The target is demethylmenaquinone methyltransferase from Alphaproteobacteria.

Target sequence: MSEPDLYLLGRAGPEEERLKRQIANLAPDSDQQLERIAIRPGERVLDLGCGPGGVLHLLGKRVGATGSVLGIERDAHFVELARRFVASHALPQVDVREGDAYATGLPRGSFDGAHMRLVLVNVPEPERIVQEMVSLVKPGGWIASFEADFLAHICDPPLAAWDRLLAAYVSYSAARDIDLHIGRRTQRLFRAAGVEALSTDAVVHVYPSGHDRRPILRDFIANVRKGLVDEGFIGRAELEADLQALDRHLADPSVLVTSHLFFRVTGRIPGTRQAPEH

Starting minibinder: MTEDAQRRRIQIILAAAYEKIAKLGAENEEITIVVDILNGDLDNPILEATATAVVDGRDVALTLTDDDVDYS

Here is the predicted structure of the unmutated complex.
Amino acid sequence: MSEPDLYLLGRAGPEEERLKRQIANLAPDSDQQLERIAIRPGERVLDLGCGPGGVLHLLGKRVGATGSVLGIERDAHFVELARRFVASHALPQVDVREGDAYATGLPRGSFDGAHMRLVLVNVPEPERIVQEMVSLVKPGGWIASFEADFLAHICDPPLAAWDRLLAAYVSYSAARDIDLHIGRRTQRLFRAAGVEALSTDAVVHVYPSGHDRRPILRDFIANVRKGLVDEGFIGRAELEADLQALDRHLADPSVLVTSHLFFRVTGRIPGTRQAPEH
Amino acid sequence: MTEDAQRRRIQIILAAAYEKIAKLGAENEEITIVVDILNGDLDNPILEATATAVVDGRDVALTLTDDDVDYS
Repeated sequence: MSEPDLYLLGRAGPEEERLKRQIANLAPDSDQQLERIAIRPGERVLDLGCGPGGVLHLLGKRVGATGSVLGIERDAHFVELARRFVASHALPQVDVREGDAYATGLPRGSFDGAHMRLVLVNVPEPERIVQEMVSLVKPGGWIASFEADFLAHICDPPLAAWDRLLAAYVSYSAARDIDLHIGRRTQRLFRAAGVEALSTDAVVHVYPSGHDRRPILRDFIANVRKGLVDEGFIGRAELEADLQALDRHLADPSVLVTSHLFFRVTGRIPGTRQAPEH
Repeated sequence: MTEDAQRRRIQIILAAAYEKIAKLGAENEEITIVVDILNGDLDNPILEATATAVVDGRDVALTLTDDDVDYS
């Protein structure tokens, strides 16, 4: 019966606020990764799938006034949000364009480095995006990715409602050929695309009571609620009961709740590119 | 090593790191755990886990390696 009209048209408001919190919440993890890359002032850097702001401010700071950052985002509304985000940080070297991460149309080999965060975990055919990203970076340039893996997304004590809600979300994603465990595959994807000097670590957070990321499973379910019910992944009454059980569990400060496992991968494009032999 | 075995090793070192830092007073704080794959090989990883938190205004940190953990 009740459809969340706010999710379709009004999702901009609640989704905008949620994504603004995510920018800040994950900024330390991304800042740590970017620090290890040693980005120089004056570099030209791509942020592929930048969303409503992502890491644009962190990249813009590092390339400095003499460099440039280009963010590519498919959703025109998020492009506008990203432009406002950038303006609020006074970073004129950062530009945002509407574009398709599978096929940007940008000149090959034109960037000193490229970054993406939480793109591959949300799309099918990740190899195509990896290949597009790699093709845009100069010989000797850097590549960085930051991708989620549901390996460590747990609560303790266990909750049957958590397991059912997570399974529904996994099934919903699988129906769209989306791999929620993509983080563990990211290094192999870059290696297969010819990236060298690969380095990987992973980050997980434990969220205490009151932390604005503690309810992240609930937030994901809310975002896809209509689809979950309409496509038959979970019944409406069962969904409501499981959300109530989840809310009670999360409200108990003794319950352990983790983030996803965030895999951070960096590497370098070879100084001389080789075409596949045949 | 199988993908399931790799996953279990990561989960075990994370749990061990959490248990140790929680005993240092971090159980009600945000805890960050970084797992380094020291050899760069996710198929046969050499793991190091560093847990950090802020407890009573002070940074608290500890590090575990494979030698500190019972994976069996």

All structures and binding outcomes here are computed predictions, and none has been checked by experiment.

## I31Y and I33Y

Suppose the starting binder carried I31Y and I33Y. Would it bind more poorly? Yes, far more poorly in the prediction. Both isoleucines sit on the binder's first strand, packing against target V206 and V204 and pairing with their backbones. With tyrosines, the pose shifts: Y33 takes over the pairing with V206, and Y31 only grazes target P208. One or both rings may be too bulky for the original alignment. The starting design remains the running best.

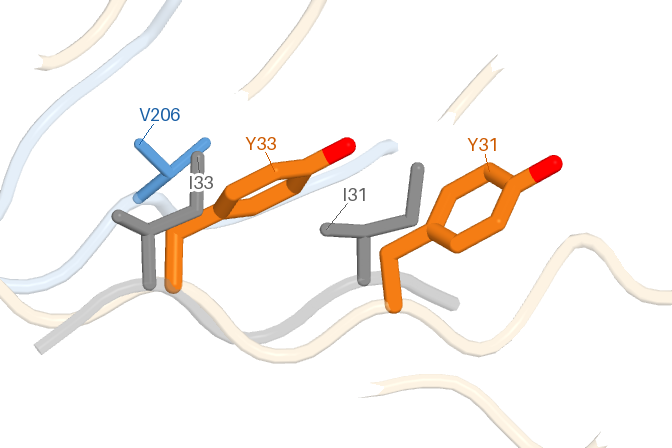
I31Y and I33Y near target V206, with the old binder overlaid on the new pose, old side chains gray, new ones orange and the target blue. These views use one predicted model apiece and draw its polar contacts as dashes; a bond that most other predictions lack is treated as absent in the text.

## E3A and Q11E

Do E3A and Q11E improve recognition of the target? No, predicted recognition is about the same. On the binder's first helix, E3 gives up a salt bridge to target R184, and Q11 loses its packing and hydrogen bond with target L151. Neither interaction appears essential, and the running best stands.

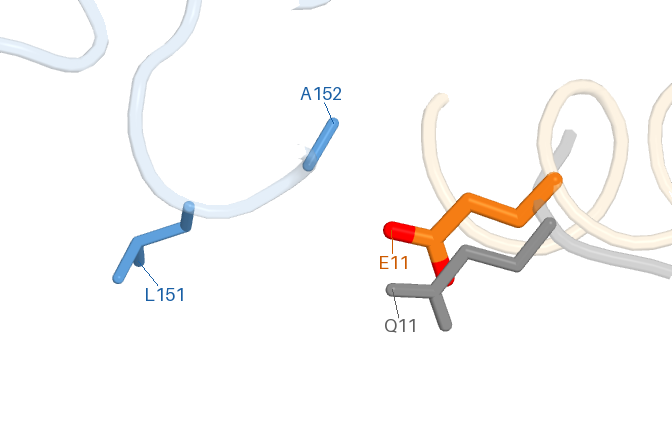
Q11E beside target L151 and A152.

## Y18F and V34L

What do Y18F and V34L do to affinity? Computed affinity decreases, and both are dropped. On the helix, F18 still rests against target V206 and L256. On the strand, L34 keeps target D201 but loses V203. Valine generally suits strands better than leucine, though the missing tyrosine hydroxyl could also be responsible.

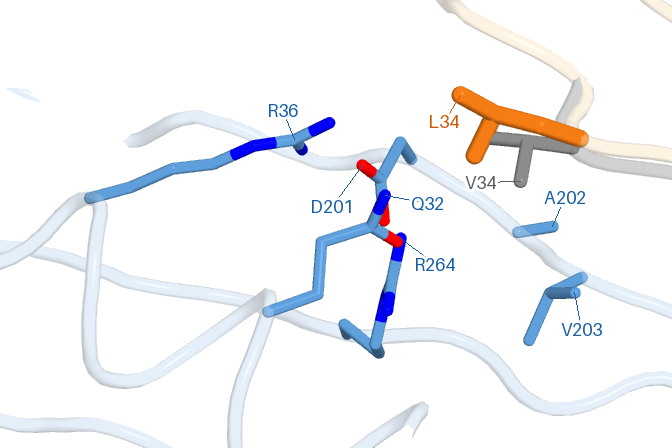
V34L with nearby target residues, including D201, A202 and V203.

## L42A

Does L42A leave binding unchanged? Yes, modelled binding is about level. Shortening this loop residue removes its contact with target F263, while new contacts, including a hydrogen bond from binder D41 to target Q187, may compensate. The running best keeps its leucine.

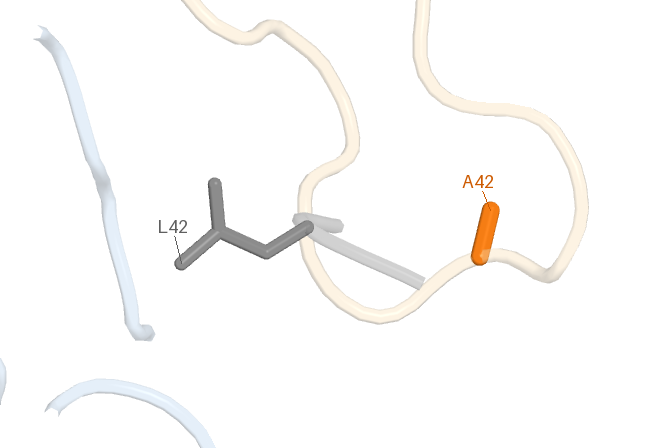
L42A, with the old binder overlaid on the new pose and no target residue close enough to show.

## D70P

Which way does D70P shift affinity? Neither way: it is expected to stay about the same. Neither aspartate nor proline makes lasting contact with the target from this loop position, and the mutation is not kept.

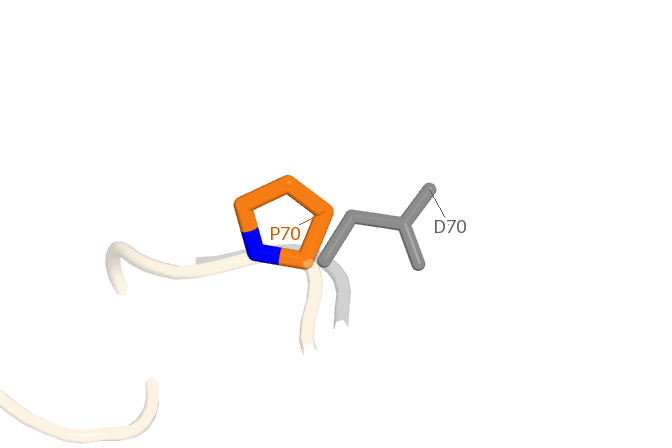
D70P, with no target residue nearby.

## E30Y and I33Y

Will the target be bound less tightly after E30Y and I33Y? Yes, the prediction is far worse, and the variant is discarded. In the running best, loop residue E30 hydrogen-bonds to target H205 and H211, while I33 pairs with target V204. The variant cannot be placed reliably, so its contacts are unknown. I33Y is shared with the earlier large loss, which makes it a suspect without proving it the cause.

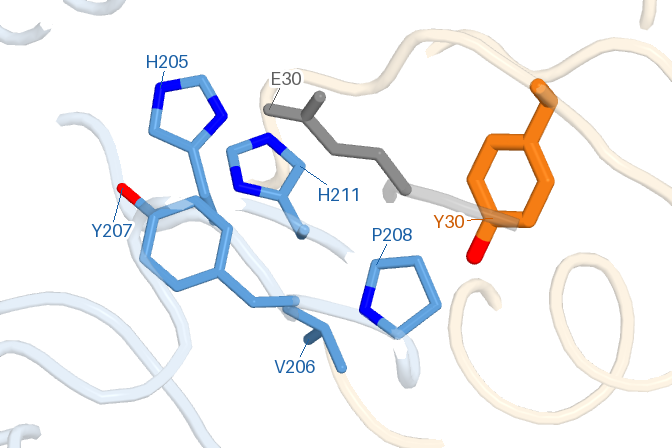
E30Y overlaid on the earlier pose, beside target H205, V206, Y207, P208 and H211.

## I37F and D70E

Suppose I37F and D70E were present. Would this be a poorer binder? No, it is predicted to be a better one. On the strand, F37 keeps the isoleucine's contacts with target T200 and D201 and also reaches F263. E70 has no stable target contact, so aromatic packing is the likelier explanation, although the mutations arrive together. Both enter the running best.

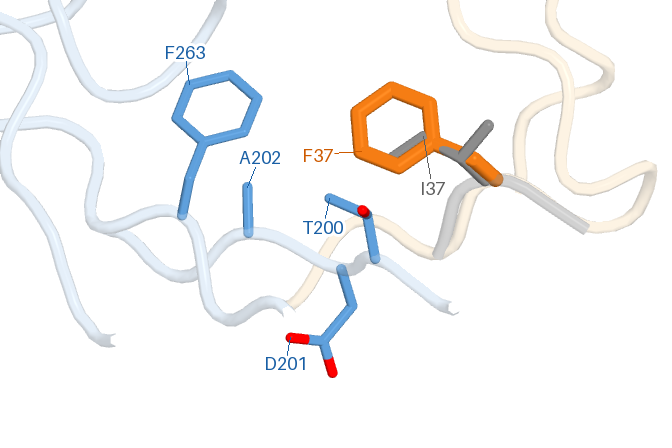
I37F against target T200, D201, A202 and F263.

## R7E and I31Q

Do R7E and I31Q bring better recognition? No, modelled recognition worsens sharply, and neither is kept. On the helix, E7 turns a like-charge encounter with target R184 into a salt bridge, while Q31 retains both pairing and packing with target V206. Binder Q11 loses its hydrogen bond, but that seemed dispensable earlier. The contacts do not explain the drop; perhaps polar glutamine is a poor partner for a hydrophobic valine.

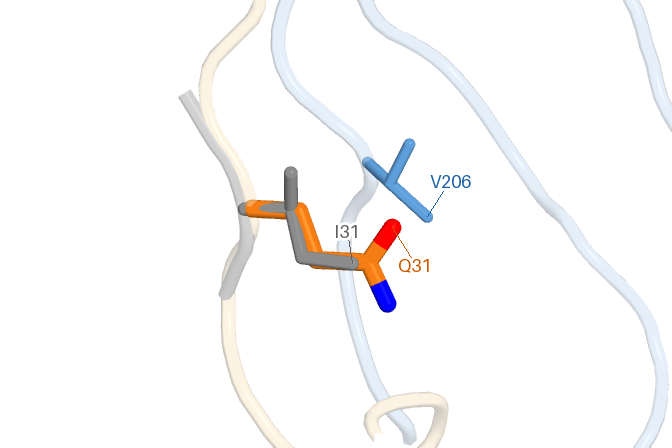
I31Q next to target V206.

## F37T

How does F37T affect affinity? Predicted affinity falls. Threonine hydrogen-bonds to the backbone of target T200 but gives up the ring's packing against T200, D201 and F263. Binder I10 and Q11 also let go of target L151. A small polar group apparently cannot replace a broad hydrophobic surface here, and F37 stays.

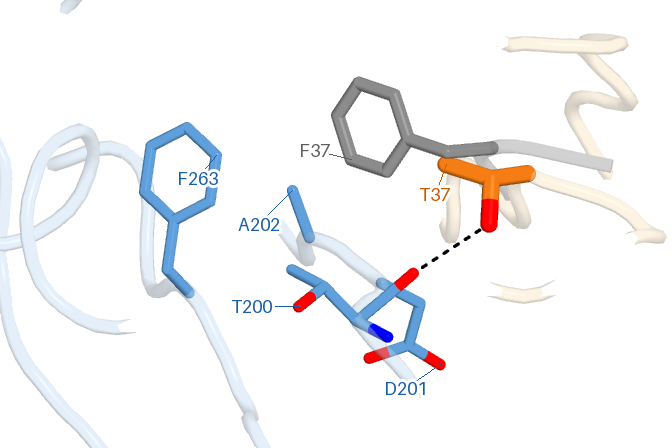
F37T beside target T200, D201, A202 and F263.

## R9I

Does R9I leave binding as it was? No, computed binding goes up. The arginine on the helix has no lasting target contact, whereas isoleucine settles against target L151, a plausible hydrophobic match. Other contacts rearrange too: binder Q6 replaces R7 against L151, and binder M1 reaches target R184 and F263. This variant becomes the running best.

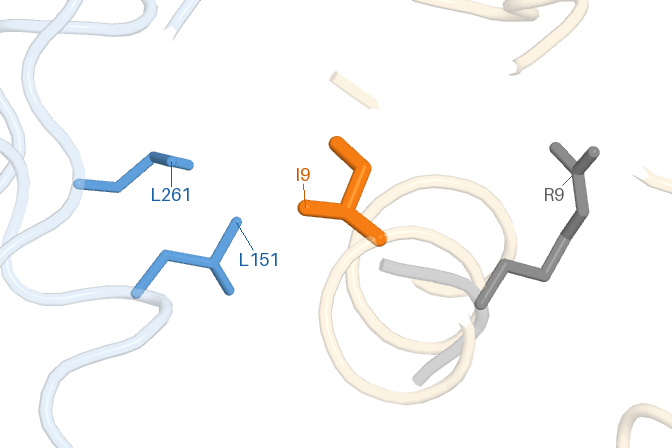
R9I near target L151 and L261, with the old binder overlaid on the new pose.

## I10L

In which direction does I10L move affinity? Steeply downward, according to the prediction. Leucine still touches target L151, but binder I9 loses its contact there, and M1 leaves target R184 and F263. Contacts gained elsewhere do not make up for this. Moving the side chain's branch point may alter how the helix sits. I10 is retained.

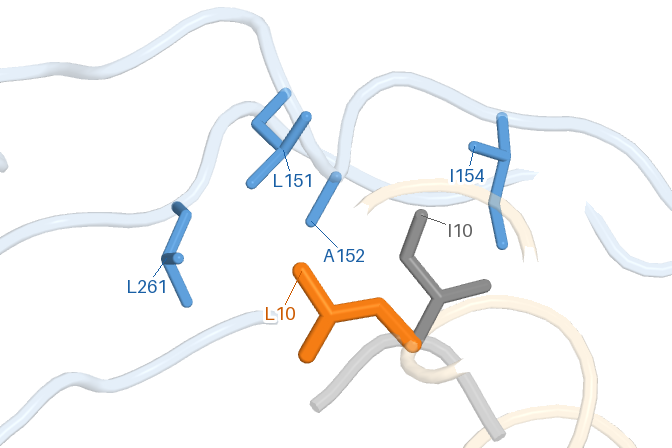
I10L among target L151, A152, I154 and L261.

## Y18R

Will Y18R loosen the hold on the target? No, it is expected to be about equally tight. In the running best, Y18 hydrogen-bonds to target D156 and lies against D156 and L256. Arginine exchanges these for a salt bridge with D156, apparently an even trade. The tyrosine stays.

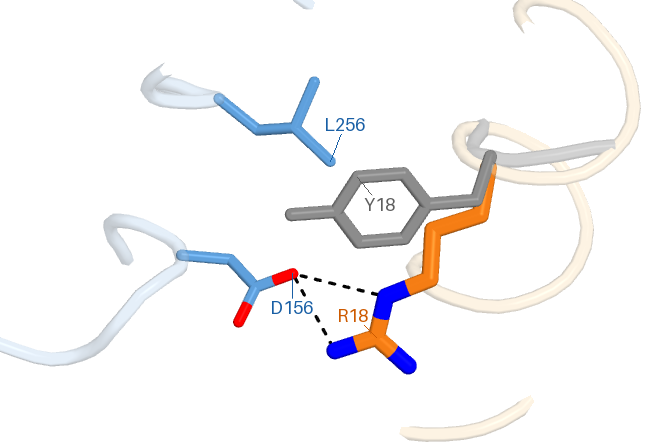
Y18R near target D156 and L256.

## K20L

Suppose the binder carried K20L. Would binding suffer? No, it is predicted to improve, and the mutation joins the running best. Neither residue at this helix position touches the target consistently, so contacts offer no explanation. Leucine might stabilize the binder's own fold.

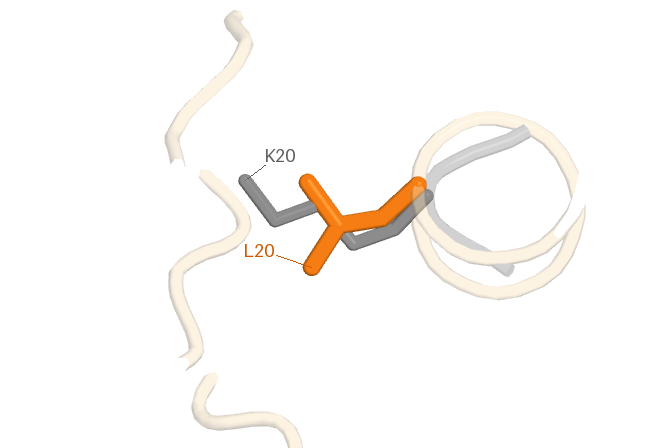
K20L, with no target residue close enough to draw.

## Q6Y

Does Q6Y improve recognition? No, computed recognition hardly changes. Glutamine on the helix touches target L151, and tyrosine adds packing against target D149, A152 and R184, plus hydrogen bonds to D149 and the A152 backbone. However, binder I9 and I10 lose L151, and L42 loses target F263, which may cancel the gain. Q6 remains.

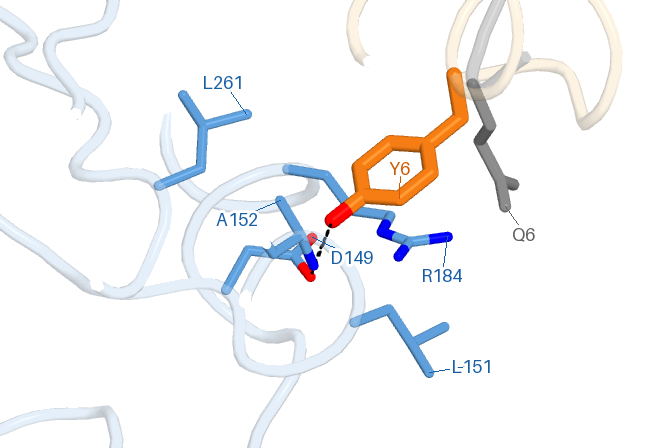
Q6Y among target D149, L151, A152, R184 and L261.

## What this target wants

The best design overall carries R9I, K20L, I37F and D70E. Its interface is confidently modelled, and it is predicted to bind far better than the starting design.

Final sequence: MTEDAQRRIIQIILAAAYELIAKLGAENEEITIVVDFLNGDLDNPILEATATAVVDGRDVALTLTDDDVEYS

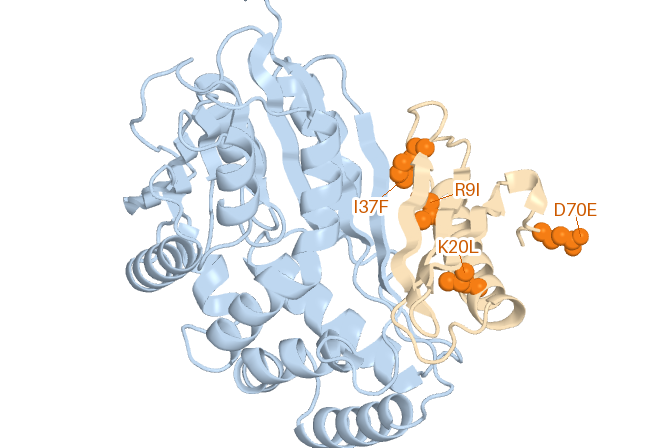
The final complex, with the target pale blue, the binder pale orange and the mutated side chains as orange spheres.

The predictions favor a binder strand whose I31, I33 and V35 pair with the backbone of target V206, V204 and A202. At one end, binder E30 and T32 hydrogen-bond to target H205. At the other, a large hydrophobic ring at position 37 reaches target F263 and does better than threonine.

On the helix, they favor isoleucines at 9 and 10 against target L151, and leucine at 20, outside the interface. Position 18 accepts tyrosine or arginine, both able to engage target D156. The contacts of binder E3, Q11 and L42 look expendable, at least in the starting design.

The predictions argue against even a conservative leucine at 10. They also disfavor replacing the strand's β-branched residues at 31, 33 and 34 with larger or more polar ones, though that evidence comes only from paired mutations. New salt bridges and hydrogen bonds do not reliably improve predicted binding here, and preserving the hydrophobic fit appears to matter more.